Side-chain changes in a minibinder modelled against an acyl-CoA dehydrogenase

The target is an acyl-CoA dehydrogenase from a Myxococcales bacterium, with the sequence: MSSEHDISPLARRCERLADDLLIIASESPALDAPPQVVALYGKLREAVAERTGEAPLFAVPRFGAGGGGTYGELALFAGQLAEVSATHAPG

The starting binder has the sequence: SKAKVQMLISLQSLLITLVFISTPGGMPEIARKAEDLLRRTQADPDPSPQEVADGIKAIAREALRRKPRPKLRAQLKVLIAVVDHEMQ

The two are predicted to dock like this:
Amino acid sequence: MSSEHDISPLARRCERLADDLLIIASESPALDAPPQVVALYGKLREAVAERTGEAPLFAVPRFGAGGGGTYGELALFAGQLAEVSATHAPG
Amino acid sequence: SKAKVQMLISLQSLLITLVFISTPGGMPEIARKAEDLLRRTQADPDPSPQEVADGIKAIAREALRRKPRPKLRAQLKVLIAVVDHEMQ
């Protein structure tokens, strides 16, 4: 059980972030997210990458040095993180 | 150019997002159109970022006309806004 569902709590965290960000992004999609929100996205991306490798995340960008992420971007890409983490959990 | 390549990477990520939200949203024809555009973009040796962006928005607007549930509607509107921001 643990091996095929180890990433499910992580997938839920990614989906919660995506849903929370979608609320804000619906009103202010182009607004830059605060650094702590960008950092949380980054932590979740690296946690997913640790479980799945980088190949499934080829379309899920890193944000940080040289450019932050807008709420719209983070909401959408956190949703991709949730999907990647959920679809690779059974593997 | 490097800016064009980065823009195309971003647009392909957004197109993949459109596929992912349309499938569970009950719009398989929308997902298929997004997948077709993705394949055409990947097969093109010199794709136009503006043409890709326009294609994403056209597909998203078609999905919006099908009266999606509130979450998918919000995602589609945000997607269009993010594409617009990318092309600035």
């Amino acid at each position: 059980m643990s091996s095929e569902h180890d990433i499910s709590p992580l997938a839920r965290r990614c989906e919660r972030l995506a849903d929370d960000l979608l609320i804000i992004a619906s009103e202010s999609p182009a607004l830059d997210a605060p650094p702590q929100v960008v950092a949380l996205y980054g932590k979740l991306r690296e946690a997913v990458a640790e479980r799945t490798g980088e190949a499934p995340l080829f379309a899920v960008p890193r944000f940080g040095a040289g450019g932050g992420g807008t709420y719209g971007e983070l909401a959408l890409f956190a949703g991709q993180l949730a999907e990647v983490s959920a679809t690779h959990a059974p593997g | 150019s490097k800016a064009k390549v980065q823009m195309l990477i971003s647009l392909q990520s957004l197109l993949i997002t459109l596929v992912f939200i349309s499938t569970p949203g009950g719009m398989p024809e929308i997902a298929r159109k997004a997948e077709d555009l993705l394949r055409r973009t990947q097969a093109d040796p010199d794709p136009s970022p503006q043409e890709v962006a326009d294609g994403i928005k056209a597909i998203a607007r078609e999905a919006l006309r099908r009266k999606p549930r509130p979450k998918l509607r919000a995602q589609l509107k945000v997607l269009i806004a993010v594409v617009d921001h990318e092309m600035q």

All structures here are computer models, and every effect on binding is predicted from them rather than measured.

The first design changes phenylalanine 20 to tryptophan, valine 78 to leucine and leucine 79 to isoleucine. In the starting binder, Phe20 of helix 1 rests against the target's Gln80 and Glu83. On helix 4, Val78 lies among the target's Leu22, Ala25, Gly72 and Leu76, and Leu79 also meets Leu76. Predicted binding is greatly reduced, and no reliable complex emerges. Larger or differently branched side chains may disturb a close fit, but the mutations cannot be judged separately. The starting binder remains the parent, the best design so far.

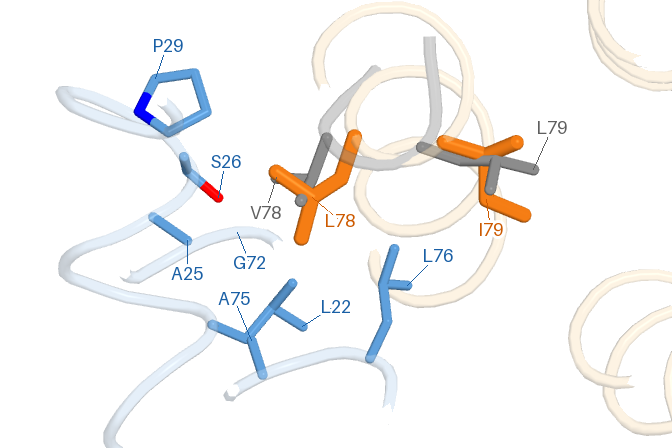
Valine 78 to leucine and leucine 79 to isoleucine near target Leu22, Ala25 and Leu76, with old side chains gray, new ones orange and target residues blue. Throughout, dashed lines are the polar contacts of just the one model drawn; a bond that most other predictions lack is treated as absent in the text.

The second design combines leucine 14 to glutamate, isoleucine 16 to leucine and valine 78 to alanine. Leu14 touches the target's Phe77, Ile16 touches its Phe58 and Ala59, and Val78 occupies the hydrophobic patch around Leu76. This design ranks far worse than the parent, again without a dependable binding position. A charge beside an aromatic ring and lost bulk at position 78 are both plausible costs.

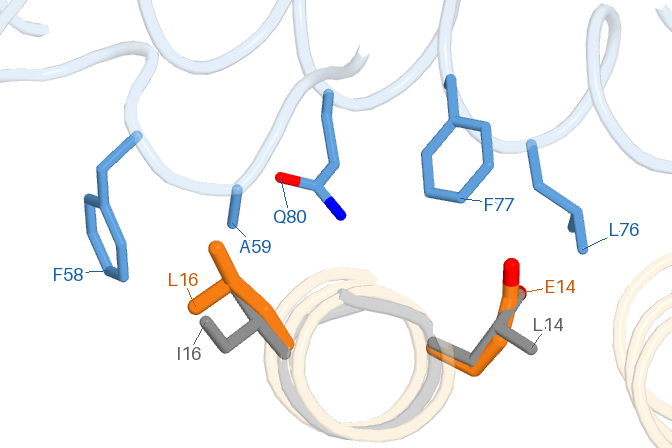
Isoleucine 16 to leucine and leucine 14 to glutamate, overlaid on the parent's pose near target Phe58, Ala59 and Phe77.

Isoleucine 16 to glutamine, on its own, puts a polar side chain in place of the one lying against the target's Phe58 and Ala59. Predicted binding is essentially unchanged, and the parent is retained. Gln16 contacts the target's Ala59 and Gln80, which suggests that this position does not need to be hydrophobic.

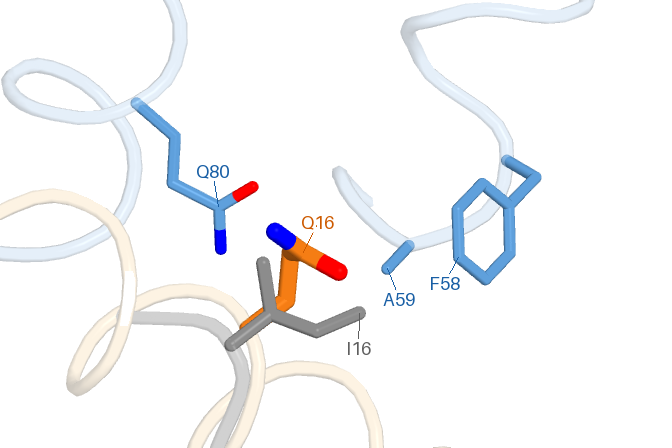
Isoleucine 16 to glutamine beside target Phe58, Ala59 and Gln80.

The next design changes threonine 17 to leucine, lysine 71 to histidine and alanine 81 to phenylalanine. Thr17 touches the target's Leu76 and hydrogen-bonds to Gln80, Lys71 forms salt bridges with Glu15 and Asp19, and Ala81 sits against Pro29. Together the mutations are expected to hurt badly, and the binder cannot be placed with confidence. Leucine cannot make the side-chain hydrogen bond, histidine is mostly uncharged, and phenylalanine may crowd the proline; any of these could contribute.

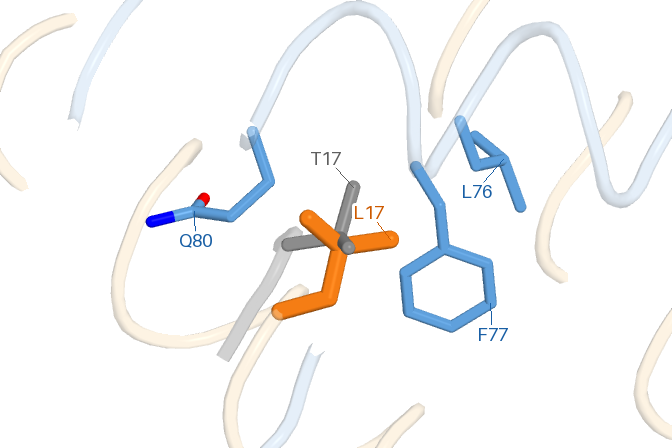
Threonine 17 to leucine near target Leu76, Phe77 and Gln80.

Another design brings together methionine 27 to alanine, glutamine 50 to arginine and glutamate 86 to leucine. Met27, in a loop, and Gln50, in helix 3, have no lasting contact with the target, while Glu86 on helix 4 lies close to the target's similarly charged Glu73. Predicted binding is improved, and this design becomes the parent. None of the new side chains holds a stable contact with the target. Relief of repulsion from Glu73 is the simplest explanation, although the other two mutations may play a part.

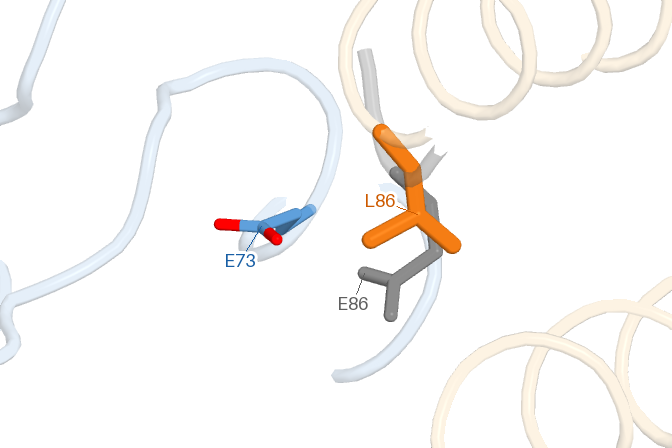
Glutamate 86 to leucine near target Glu73.

Isoleucine 21 to lysine alters a helix 1 residue that has no consistent contact with the target. The design ranks better and takes over as the parent. Lys21 forms a salt bridge with the target's Glu83, and the contacts along helix 1 shift: Met7 now rests on the target's Pro61, Phe63 and Phe77, while Ser13 leaves Phe77 and Ile16 leaves Phe58 and Ala59. The gain probably reflects both the charge pair and the reseated helix.

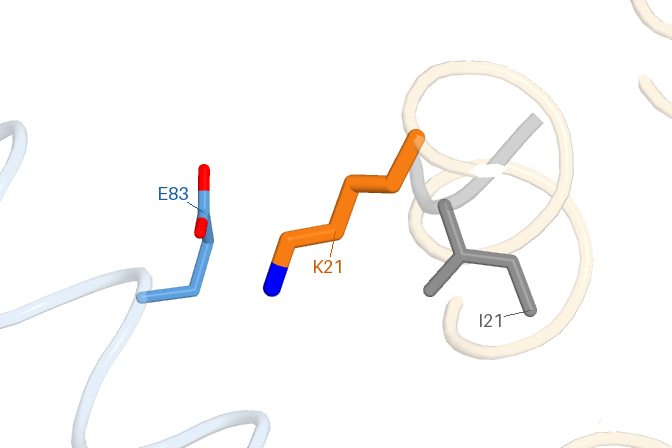
Isoleucine 21 to lysine beside target Glu83, with the old binder overlaid on the new pose.

The seventh design changes leucine 11 to methionine, alanine 74 to isoleucine and leucine 79 to proline. These residues touch the target's Phe77, Leu22 and Leu76, respectively. Predicted binding is sharply reduced. Each replacement keeps its partner and Met11 also reaches Leu76, but the binder's Lys71 loses Glu15, Met7 loses Pro61 and Val82 loses Glu73. Proline lacks the backbone hydrogen needed within a helix, so distortion of helix 4 is a likely, though untested, cause.

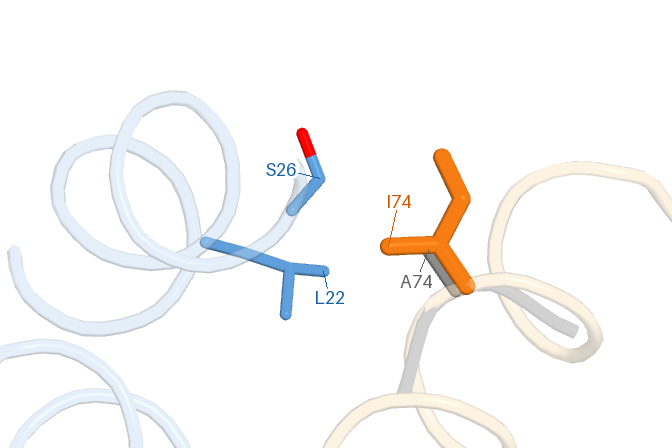
Alanine 74 to isoleucine near target Leu22 and Ser26.

Methionine 7 to phenylalanine places a ring where the parent meets the target's Pro61, Phe63 and Phe77. The design ranks about level with the parent, which stays in place. Phe7 preserves those contacts and adds Glu73. This largely aromatic patch appears to accept either large hydrophobic side chain.

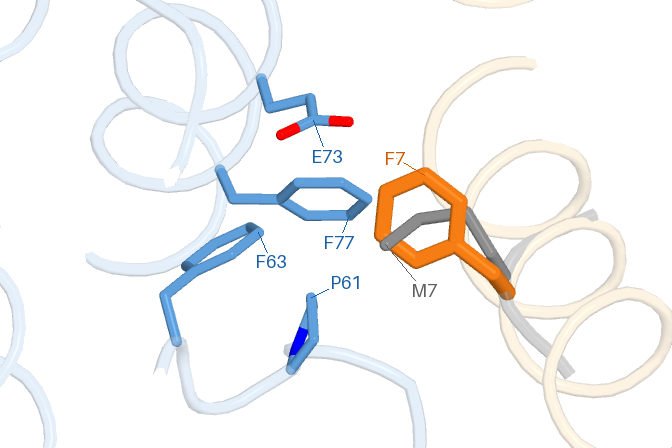
Methionine 7 to phenylalanine among target Pro61, Phe63, Glu73 and Phe77.

On helix 4, the following design changes leucine 79 to asparagine, alanine 81 to isoleucine and valine 82 to tyrosine. Leu79 rests on the target's Leu76, Ala81 on Pro29, and Val82 on Gly72, Glu73 and Leu76. The combination is expected to hurt considerably. Asn79 only grazes Leu76, Ile81 stays on Pro29, and Tyr82 hydrogen-bonds to Glu73 but gives up Gly72 and Leu76; the binder's Met7 also loses Pro61. The new hydrogen bond seems a poor exchange for hydrophobic cover over Leu76.

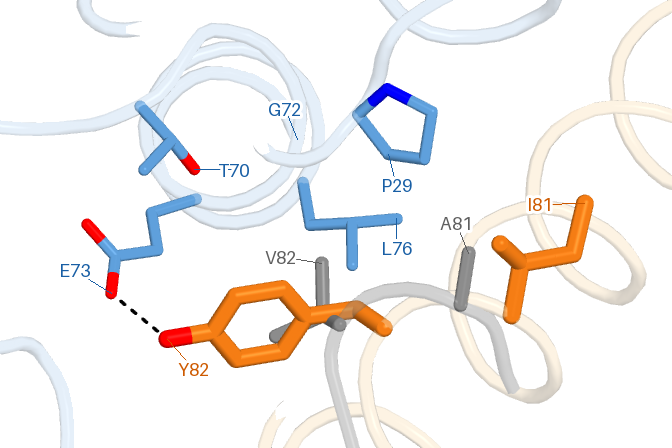
Valine 82 to tyrosine and alanine 81 to isoleucine near target Pro29, Gly72, Glu73 and Leu76.

Histidine 85 to lysine replaces the residue near the end of helix 4 that touches the target's Ala30. Predicted binding hardly changes, and the mutation is not adopted. Lys85 keeps that contact and hydrogen-bonds to the Ala30 backbone, while the binder's Val82 slips off Leu76. These effects may cancel, or a hydrogen bond at the edge of the interface may simply add little.

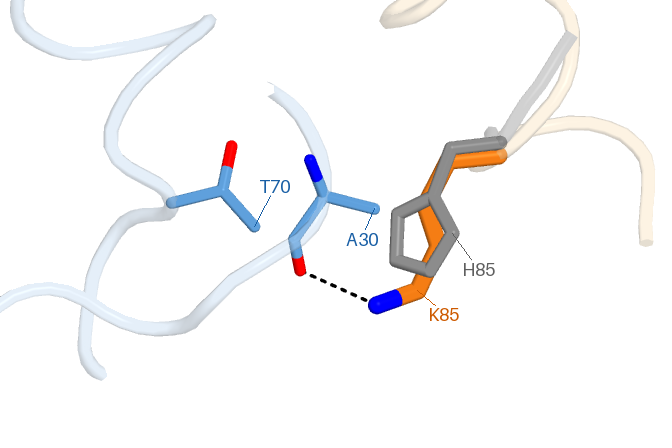
Histidine 85 to lysine near target Ala30 and Thr70.

Glutamine 75 to glutamate gives a negative charge to a helix 4 residue lying against the target's Leu22. The design ranks much worse. Glu75 still touches Leu22, but helix 1 returns toward its starting arrangement, with Ser13 back on the target's Ala59 and Phe77 and Met7 away from Pro61, Phe63 and Phe77. Since the shape of the side chain scarcely changes, charge is the likely cause: a carboxylate is poorly suited to a leucine surface, particularly on a target helix that also carries Glu15 and Asp19.

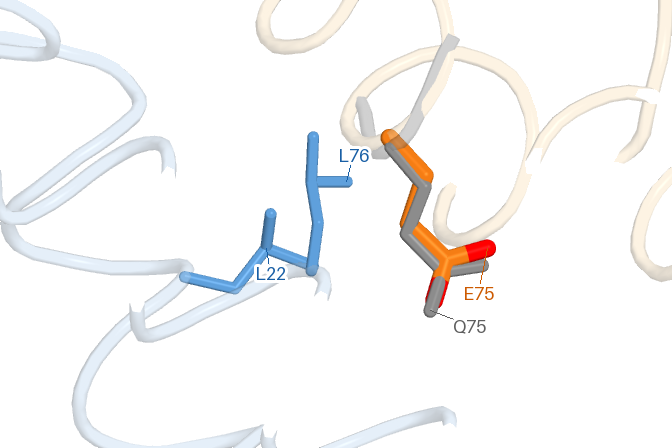
Glutamine 75 to glutamate near target Leu22 and Leu76.

The twelfth design combines leucine 14 to phenylalanine, valine 82 to threonine and histidine 85 to proline. In the current parent, Leu14 touches the target's Leu76 and Gln80, Val82 covers Gly72, Glu73 and Leu76, and His85 meets Ala30. Predicted binding is strongly reduced. Phe14 keeps its partners and adds Gly79, but Thr82 loses Gly72 and Pro85 has no lasting target contact. Elsewhere on the binder, Ser10 no longer rests on Ala59 and Met7 trades Pro61 for Glu73. A polar group at position 82 and a proline in the helix could each loosen the fit.

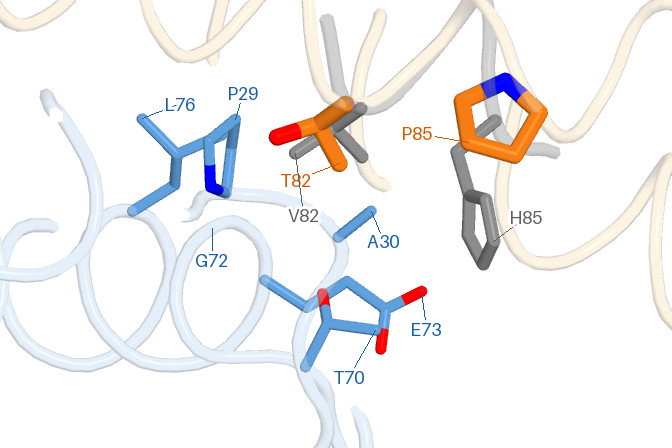
Valine 82 to threonine and histidine 85 to proline near target Pro29, Ala30, Gly72, Glu73 and Leu76.

Alanine 43 to glutamate changes a helix 2 residue that does not engage the target. Predicted binding is unchanged, so the parent stands. Glu43 also stays clear of the target, which is probably why its charge is tolerated.

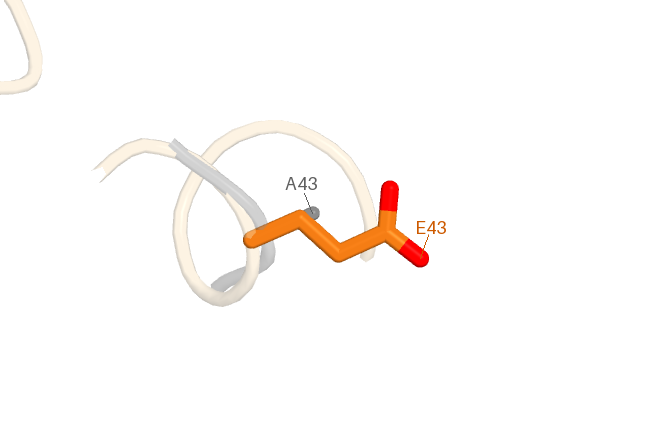
Alanine 43 to glutamate, with no target residue close enough to be drawn.

The next design changes serine 10, leucine 14 and lysine 71 each to alanine. Ser10 hydrogen-bonds to the backbone of the target's Ala59 and touches Ala59 and Phe77, Leu14 rests on Leu76 and Gln80, and Lys71 pairs with Glu15 and Asp19. It ranks about the same as the parent and is not carried forward. Ala10 touches Pro61 and Phe77, Ala14 retains Gln80, and Ala71 just brushes Leu22. The binder's Ser13 gains a hydrogen bond to Gln80, while Met7 loses Pro61. The contacts do not fully explain this tolerance, but the salt bridges of Lys71 appear dispensable in this setting, perhaps because water competes for exposed charges.

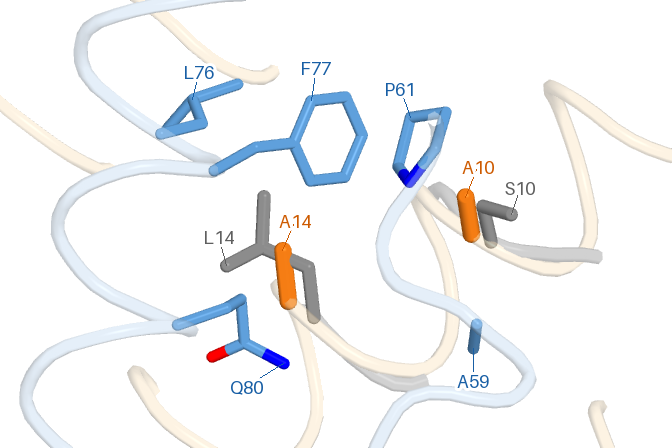
Serine 10 and leucine 14 to alanine near target Ala59, Pro61, Leu76, Phe77 and Gln80.

Serine 13 to threonine adds a methyl group to a residue that only skims the target's Phe58, Ala59 and Gln80 in the parent. The mutation is expected neither to help nor to hurt, and it is left out. Thr13 settles against Ala59, apparently too small a gain to matter.

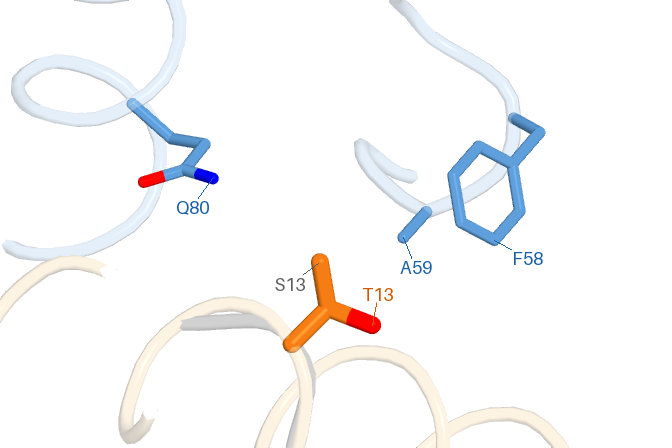
Serine 13 to threonine near target Phe58, Ala59 and Gln80.

Valine 82 to alanine, made alone, shortens the side chain covering the target's Gly72, Glu73 and Leu76. Predicted binding is reduced by a wide margin. Ala82 scarcely reaches Glu73 and Leu76, and helix 1 again reverts, with Met7 leaving the target's Pro61, Phe63 and Phe77 and Ser13 returning to Ala59 and Phe77. Valine seems to supply compact hydrophobic bulk that steadies the whole interface, a reading consistent with the designs containing tyrosine or threonine here.

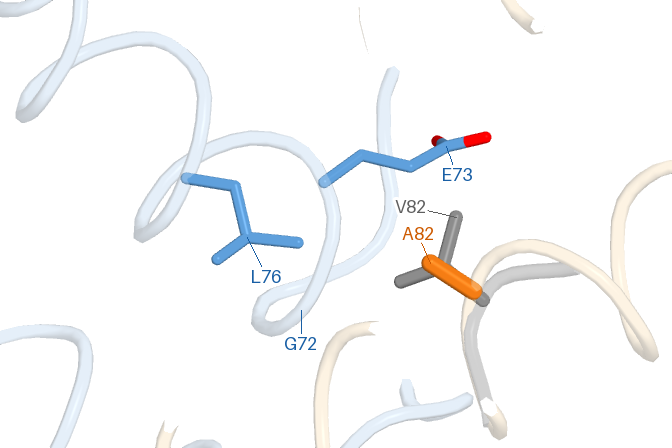
Valine 82 to alanine beside target Gly72, Glu73 and Leu76.

The best design overall is the sixth, which carries isoleucine 21 to lysine, methionine 27 to alanine, glutamine 50 to arginine and glutamate 86 to leucine. It ranks far better than the starting binder, and its interface is modelled with confidence. Its sequence is: SKAKVQMLISLQSLLITLVFKSTPGGAPEIARKAEDLLRRTQADPDPSPREVADGIKAIAREALRRKPRPKLRAQLKVLIAVVDHLMQ

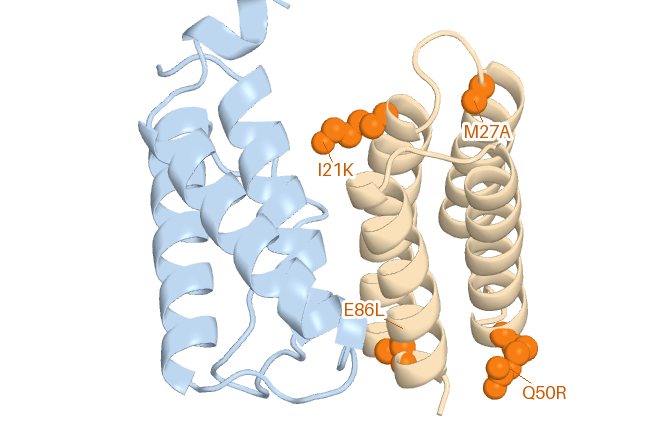
The final complex, with the target pale blue, the binder pale orange and side chains that differ from the start shown as orange spheres.

The predictions favor a binder that covers the target's Leu22, Leu76 and Phe77 with helices 1 and 4. On helix 4, they support valine at position 82 and an uncharged residue such as glutamine at 75. Ala74, Val78, Leu79 and Ala81 complete this surface and are safest kept, although they are only ever mutated in combinations. On helix 1, the models favor lysine at 21 to pair with the target's Glu83, and accept methionine or phenylalanine at 7 against Pro61, Phe63 and Phe77. Leu11 on Phe77 and Thr17 bonded to Gln80 add support that is not tested in isolation. Binder positions 10, 13, 14, 16, 43, 71 and 85 each tolerate at least one substitution, and extra contacts there bring no predicted gain. The predictions argue against negative charge at position 75 and probably at 86, against shrinking Val82, and, less directly, against prolines or bulky replacements along the contact face of helix 4.